The starting design is a 71-residue, three-helix minibinder that lays its second helix across a helical face of the target, a nucleotide modification associated domain-containing protein from Bacillota.

Target sequence: MKGEQVKGAGIVSESIVTFEDAVDWALSVMRDVMIRKQRDYGSGNISAFGEFGVLVRASDKVHRLKNLLEKAEKGQVPQNEPLFDSWLDLANYGLIGMLLQSGLWGLPMEEELSCETGS

Starting binder: SNMEEVMKELYGLQKRILIKKKAILSGKLSDEQTLKYFQEDEKTMDKIMKIVAENGLDAEETVKEVKEYNQ

The two are predicted to dock like this:
Amino acid sequence: MKGEQVKGAGIVSESIVTFEDAVDWALSVMRDVMIRKQRDYGSGNISAFGEFGVLVRASDKVHRLKNLLEKAEKGQVPQNEPLFDSWLDLANYGLIGMLLQSGLWGLPMEEELSCETGS
Amino acid sequence: SNMEEVMKELYGLQKRILIKKKAILSGKLSDEQTLKYFQEDEKTMDKIMKIVAENGLDAEETVKEVKEYNQ
Repeated sequence: MKGEQVKGAGIVSESIVTFEDAVDWALSVMRDVMIRKQRDYGSGNISAFGEFGVLVRASDKVHRLKNLLEKAEKGQVPQNEPLFDSWLDLANYGLIGMLLQSGLWGLPMEEELSCETGS
Repeated sequence: SNMEEVMKELYGLQKRILIKKKAILSGKLSDEQTLKYFQEDEKTMDKIMKIVAENGLDAEETVKEVKEYNQ
């Protein structure tokens, strides 16, 4: 675990040496945030407004990224922390859009299914 | 009734989203106008969700009902 650094929103593992490793790491960060938010909020907020609502939310992240990149061009803001968070949120809205288009948004969490076996 | 007034407010808020959605998807807005309307719609969606939560309403069912009313 030596050589780990805090970069952007999380710790970059020293085992990231290939493009595939980098993609796997980014997907794992996206997954962890998505699952946490699903646990906290459930599916209803997204289901209520559907795909257009996701587009509305994503557009705010694009605008925030634009503002942060403009400030960075002028040397005004540390670049990594807020940029990474905004990219992560935008990526997860893309994932939600994919799940909505596939009819998969709203499936139960694994922990909800395991209660059936524990009764 | 209080619930009638809550639903009336939700109808008005969702209608604002519908109007801006039509404008955004028309292809006729400038980029600046489109971004402004997205920002307004985000605030409106947040307000709807706050009202829904404060009144113990189911989000998906309530917004579906409100959308149908405004059709």

The binder's Phe38 and Met45 sit against a largely nonpolar target patch that includes Phe49, Phe52 and Val56, while its Glu42 and Asp46 form salt bridges with target Arg57. The first and third helices add contacts at the edges. All structures and outcomes here are computed, not measured, with each swap judged by the modelled interface. Swaps are always in the binder.

## Candidate 1

Is there any binding benefit from M45P/E60L? Met45 lies against target Phe49, Gly53, Val56 and Arg57, and Glu60, on the third helix, touches target Ser47.

Result: None. The pair is a severe predicted liability, with no reliable placement on the target. Proline tends to break helices, though either swap could be responsible.

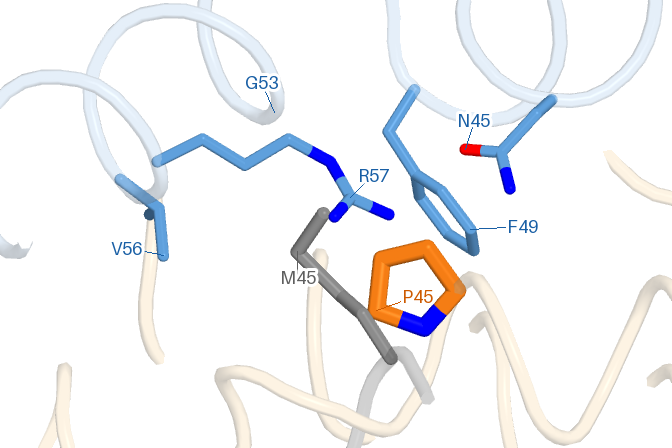
M45P by target Phe49, Gly53, Val56 and Arg57, with the old side chain gray, the new one orange and target residues blue. Each close-up shows one of several predicted models, with close polar atoms joined by dashes; the description keeps to bonds found in a majority of the models.

## Candidate 2

Suppose F38L/E60K were introduced: what would happen to binding? Phe38 covers target Phe52, Leu55, Val56 and Ser59, and Glu60 meets target Ser47.

Result: It would probably weaken greatly, and the modelled position becomes uncertain. The smaller side chain at 38 and the charge reversal at 60 cannot be separated here.

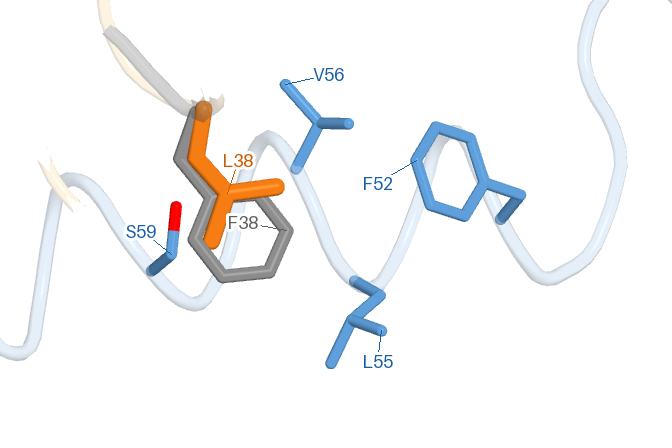
F38L overlaid on the earlier pose, near target Phe52, Leu55, Val56 and Ser59.

## Candidate 3

What happens to binding with E60I alone, replacing the acid beside target Ser47?

Result: Predicted binding falls sharply, leaving no dependable binding mode. A branched, nonpolar side chain may suit this polar edge poorly, but the contacts cannot confirm that.

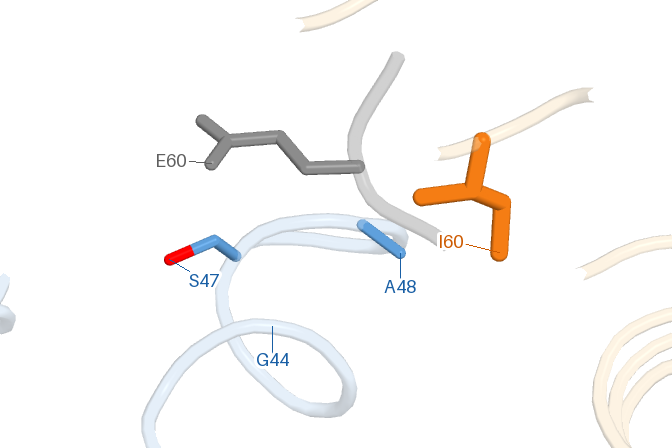
E60I overlaid on the earlier pose, near target Gly44, Ser47 and Ala48.

## Candidate 4

Does K21F/E60L offer any benefit? Lys21, on the first helix, leans on target Phe52, and Glu60 on target Ser47.

Result: None. It is a major predicted liability, and the binder's position is unresolved. Both candidates carrying Leu60 fare badly, but neither isolates it.

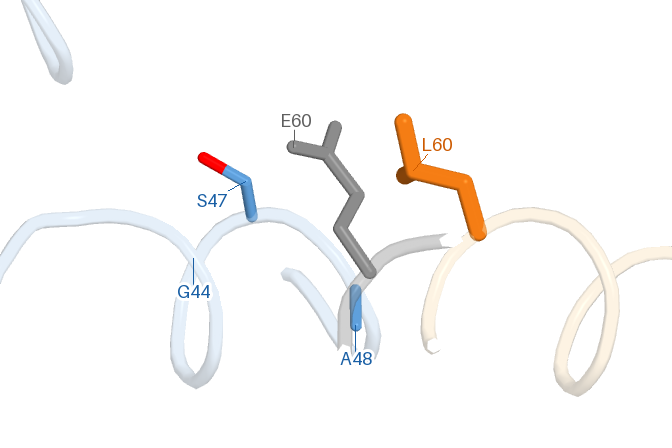
E60L near target Gly44, Ser47 and Ala48.

## Candidate 5

Suppose K21Q/M45Q were introduced, changing the lysine on target Phe52 and the methionine spanning target Phe49 to Arg57. How would binding respond?

Result: It would probably be much weaker, and no convincing complex emerges. A polar amide at 45 may sit poorly on the nonpolar patch, although the swap at 21 could contribute.

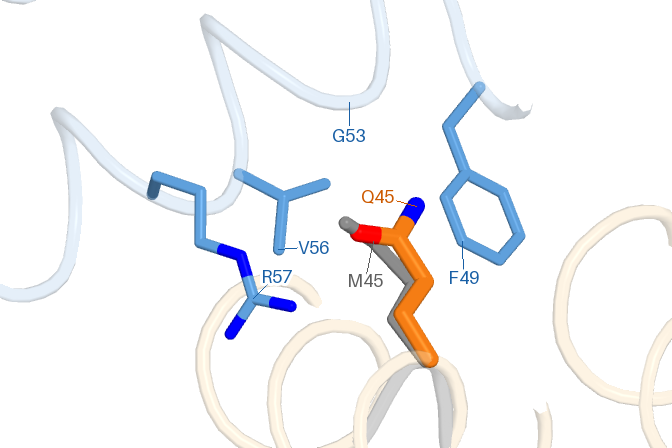
M45Q overlaid on the earlier pose, near target Phe49, Gly53, Val56 and Arg57.

## Candidate 6

What happens with E60R, which reverses the charge next to target Ser47?

Result: Predicted binding decreases steeply, again without a trustworthy placement. The starting design seems sensitive at this position, more than its light contact explains.

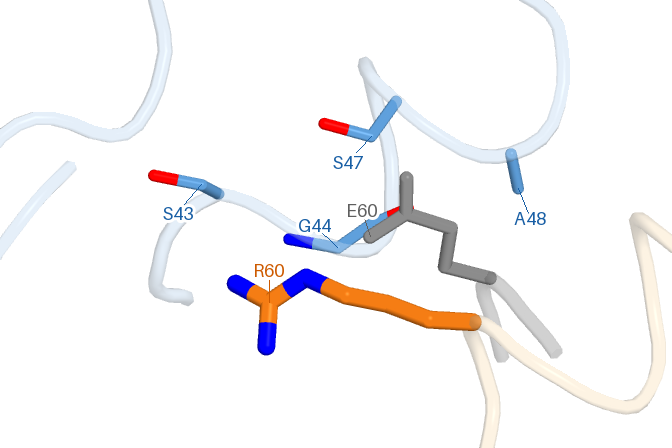
E60R overlaid on the earlier pose, near target Ser43, Gly44, Ser47 and Ala48.

## Candidate 7

Is there any benefit from D41V? Asp41, on the second helix, rests against target Val56.

Result: Yes, a predicted benefit, and this becomes the best design so far. Val41 keeps that contact, while binder Leu25 now reaches target Phe52 and binder Glu42 reaches target Val56. Replacing a charge with a nonpolar group probably avoids the cost of stripping water from a carboxylate.

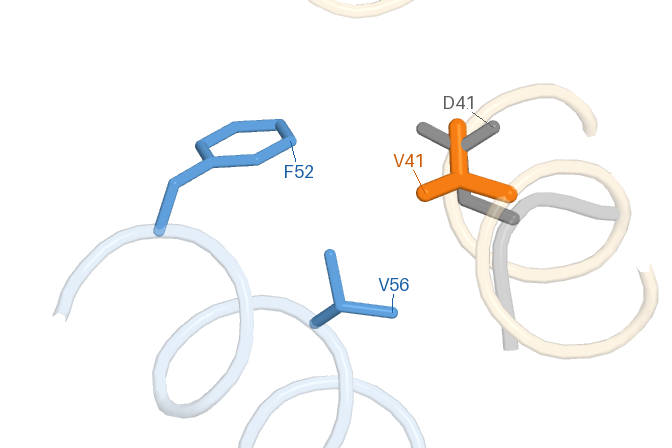
D41V near target Phe52 and Val56.

## Candidate 8

Suppose M45Q were added to the Val41 design, replacing the methionine on target Phe49, Gly53, Val56 and Arg57. What would binding do?

Result: It would probably weaken greatly. Gln45 retains only Phe49, and binder Glu42 no longer lies snugly against target Arg57. This single swap suggests that the patch needs methionine's long, nonpolar side chain.

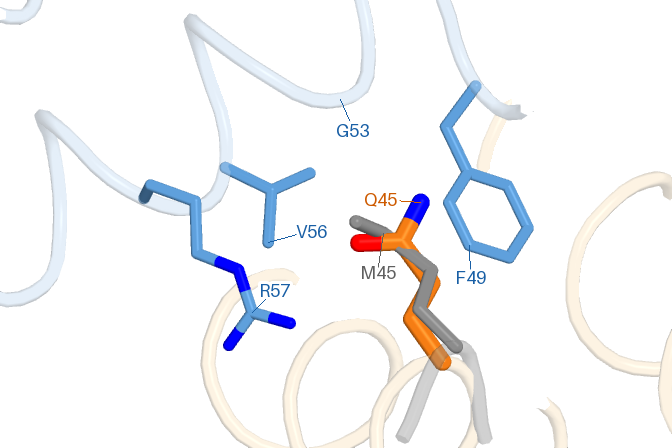
M45Q near target Phe49, Gly53, Val56 and Arg57.

## Candidate 9

What happens to binding with L35E/E42K? Leu35 touches target His63. Glu42 contacts target Val56 and pairs with Arg57, but also sits close to the target's like-charged Asp60.

Result: Predicted binding increases, and both swaps join Val41 in the best design so far. Glu35 hydrogen-bonds to His63, and binder Ile17 meets target Phe49. Lys42 lies against Asp60, though it gives up the salt bridge and brings a positive charge near Arg57. The hydrogen bond, relief from acid–acid repulsion, or both may account for the gain.

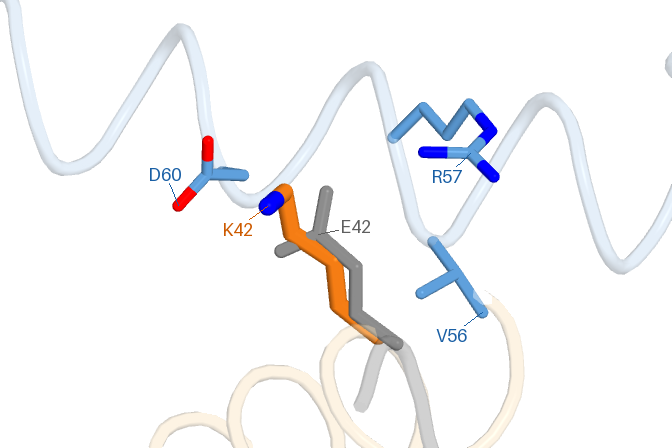
E42K near target Val56, Arg57 and Asp60.

## Candidate 10

Does Q14R bring any benefit? Gln14, on the first helix, has no lasting contact with the target.

Result: None. It is a predicted liability. Arg14 finds no steady partner either, and the effect seems indirect. Binder Ala59 gains target Gly44, but binder Val63 leaves target Phe49, and binder Lys67 loses its hydrogen bond to the backbone of target Ala48.

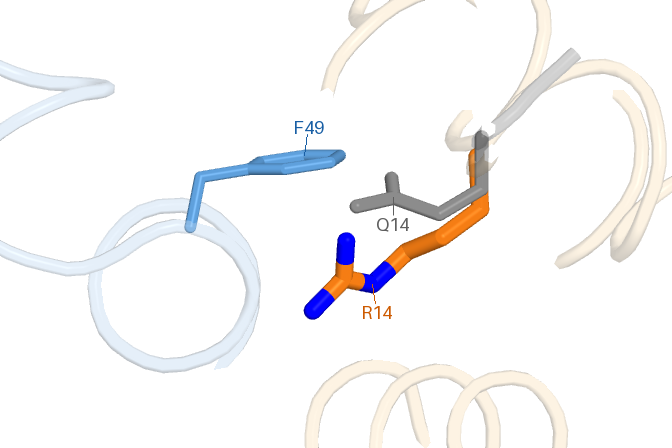
Q14R with target Phe49.

## Candidate 11

Suppose Q14L/F38V were introduced: how would binding change? Gln14 has no steady target partner, while Phe38 now covers target Leu55, Val56 and Ser59.

Result: It would probably weaken. Leu14 only grazes target Phe49, and Val38 keeps just Val56. Valine may be too short to cover this surface, though the two swaps share the outcome.

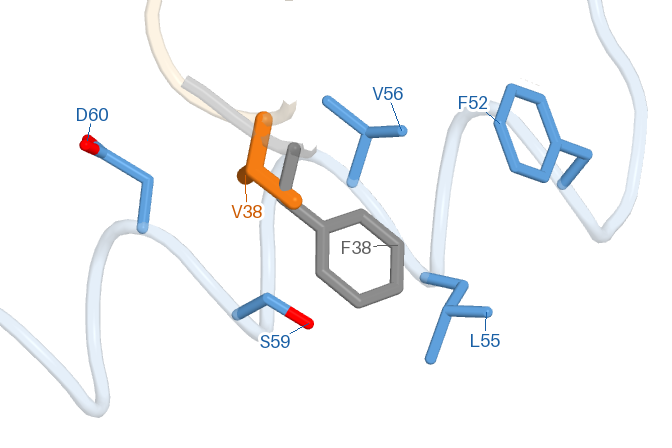
F38V near target Phe52, Leu55, Val56, Ser59 and Asp60.

## Candidate 12

What happens with F38L/V41A, which shrinks both the ring over target Leu55, Val56 and Ser59 and the valine on Val56?

Result: Predicted binding stays about the same, and neither swap is kept. Leu38 holds Val56 and Ser59, and Ala41 still reaches Val56, as binder Lys42 now does. Binder Leu25 and Met45 lose target Phe52 and Arg57, respectively. Smaller nonpolar residues can apparently suffice here.

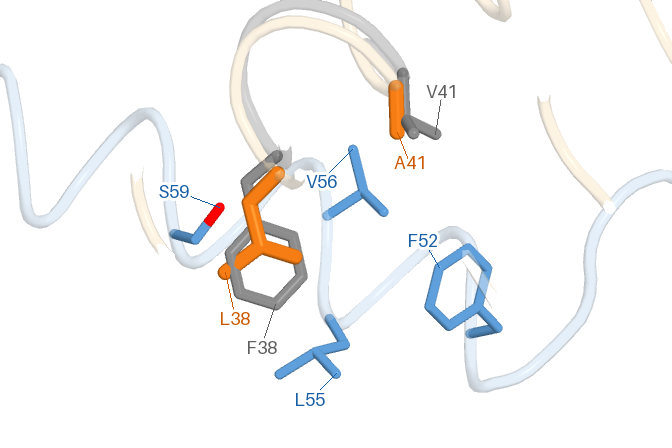
F38L/V41A near target Phe52, Leu55, Val56 and Ser59.

## Candidate 13

Is there any benefit from V41N, at the contact with target Val56?

Result: None. The prediction marks it as a liability. Asn41 still touches Val56, and salt bridges even appear from binder Glu35 to target Lys66 and from binder Lys42 to target Asp60. As with the original aspartate, a polar group probably matches Val56 poorly.

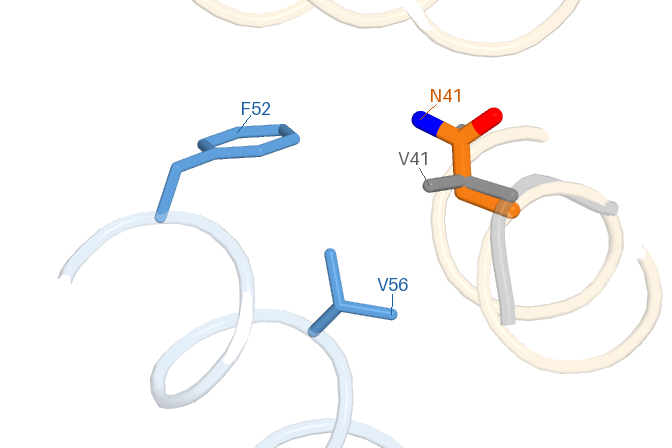
V41N near target Phe52 and Val56.

## Candidate 14

Suppose V41I/D46F were introduced, changing the valine on target Val56 and the aspartate paired with target Arg57. What would happen?

Result: Binding would probably be far weaker. Ile41 reaches target Phe52 as well as Val56, but Phe46 only brushes Arg57, and binder Ile17, Ile24 and Leu25 lose their holds on the target's phenylalanines. The missing salt bridge or crowding by isoleucine could be responsible.

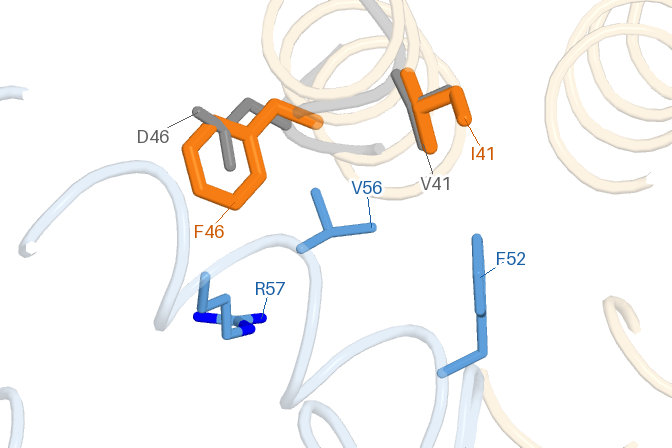
V41I/D46F near target Phe52, Val56 and Arg57.

## Candidate 15

What happens to binding with Q14E/E60Q? Gln14 makes no steady target contact, and Glu60 touches target Ser47.

Result: Predicted binding stays put, and the swaps are set aside. Glu14 remains without a partner, and Gln60 keeps Ser47, suggesting that this design does not require an acid at 60.

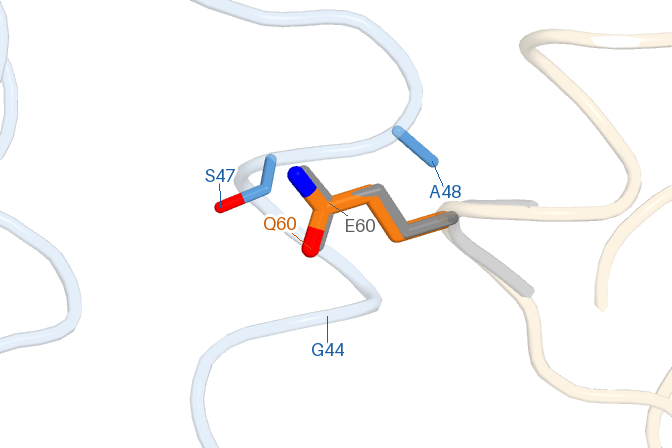
E60Q near target Gly44, Ser47 and Ala48.

## Candidate 16

Does Y11R/M49E offer any benefit? Tyr11 has no regular target contact, while binder Met49 rests on target Asn45 and Phe49.

Result: Yes, a predicted benefit, so both swaps enter the best design so far. Glu49 preserves those contacts and adds a salt bridge to target Arg57. Binder Ala59 gains target Asn45, while binder Ile17 loses Phe49. The new charge pair is a plausible cause, but Arg11, despite lacking steady contacts, may contribute.

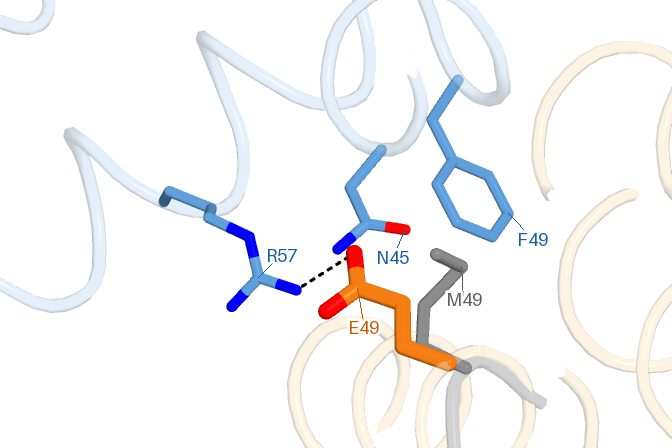
M49E near target Asn45, Phe49 and Arg57.

## Candidate 17

Suppose E60Y replaced the glutamate beside target Ser47. What would binding do?

Result: It would probably change little, and Glu60 stays. Tyr60 also touches Ser47. The contrast with the earlier swaps at 60 could reflect either the side chains chosen or a sturdier interface around them.

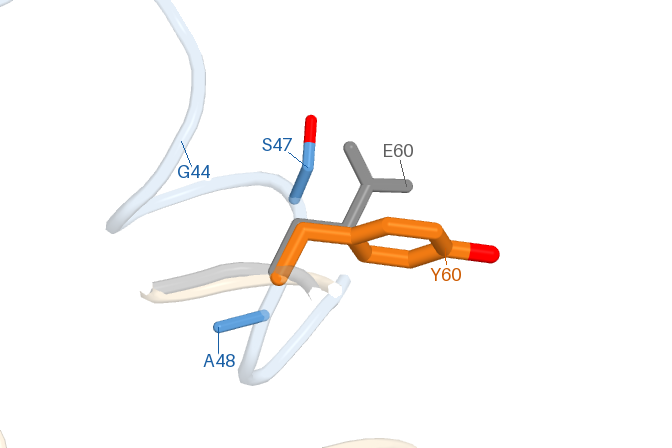
E60Y near target Gly44, Ser47 and Ala48.

## Candidate 18

What happens with Q39H? Gln39, on the second helix, lies against target His63.

Result: Predicted binding holds roughly level, and the swap is not kept. His39 leaves His63 and just skims target Asp60, so this outer contact seems to matter little.

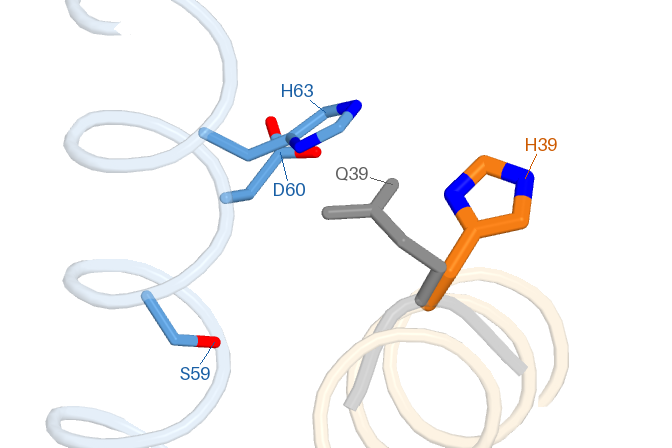
Q39H near target Ser59, Asp60 and His63.

## Candidate 19

Is there any benefit from I24M/D46I? Ile24 sits on target Phe52, and Asp46 pairs with target Arg57.

Result: None. It is a severe predicted liability, with no credible placement. Both candidates that remove Asp46 fare very badly, which implicates its salt bridge, although each carries another swap.

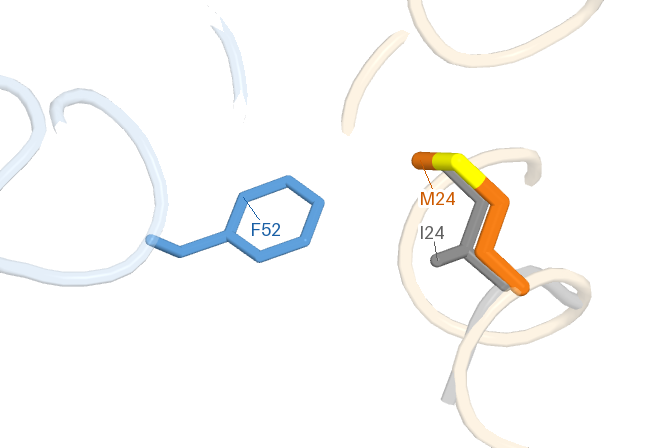
I24M overlaid on the earlier pose, near target Phe52.

## What this target wants

The best design overall is candidate 16, carrying Y11R/L35E/D41V/E42K/M49E. Its modelled interface is confident, and its predicted binding is far better than the starting design's.

Final binder: SNMEEVMKELRGLQKRILIKKKAILSGKLSDEQTEKYFQEVKKTMDKIEKIVAENGLDAEETVKEVKEYNQ

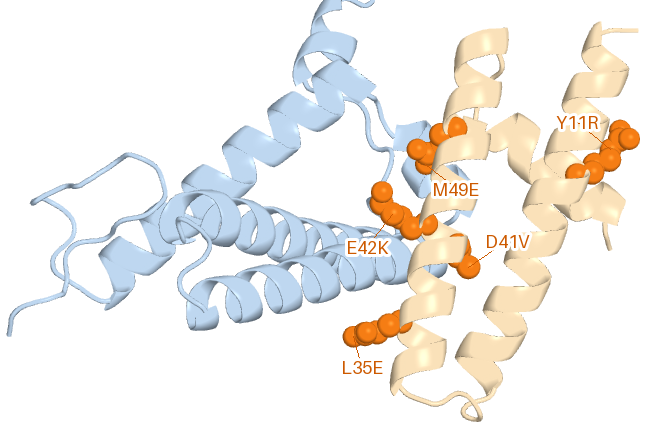
The final complex, with the target pale blue, the binder pale orange and the changed side chains as orange spheres.

The predictions favor a nonpolar center on the binder's second helix: long Met45 across target Phe49 to Arg57, compact Val41 on target Val56, and a sizeable side chain at 38, where phenylalanine serves and leucine is tolerated alongside Ala41. Around this center, binder Lys21, Ile24 and Leu25 cover target Phe52, and binder Ile48 and Val63 cover target Phe49.

At the rim, the favored design places acids at 46 and 49 toward target Arg57 and a lysine at 42 beside target Asp60, though none of these is tested alone. Binder positions 39 and 60 accept some substitutions in the improved designs.

The predictions argue against polar residues at 41 or 45, proline at 45, arginine at 14 and, in the starting design, isoleucine or arginine at 60. Nonpolar replacements for Asp46 also look risky, and extra salt bridges do not appear to make up for a polar group on the nonpolar patch.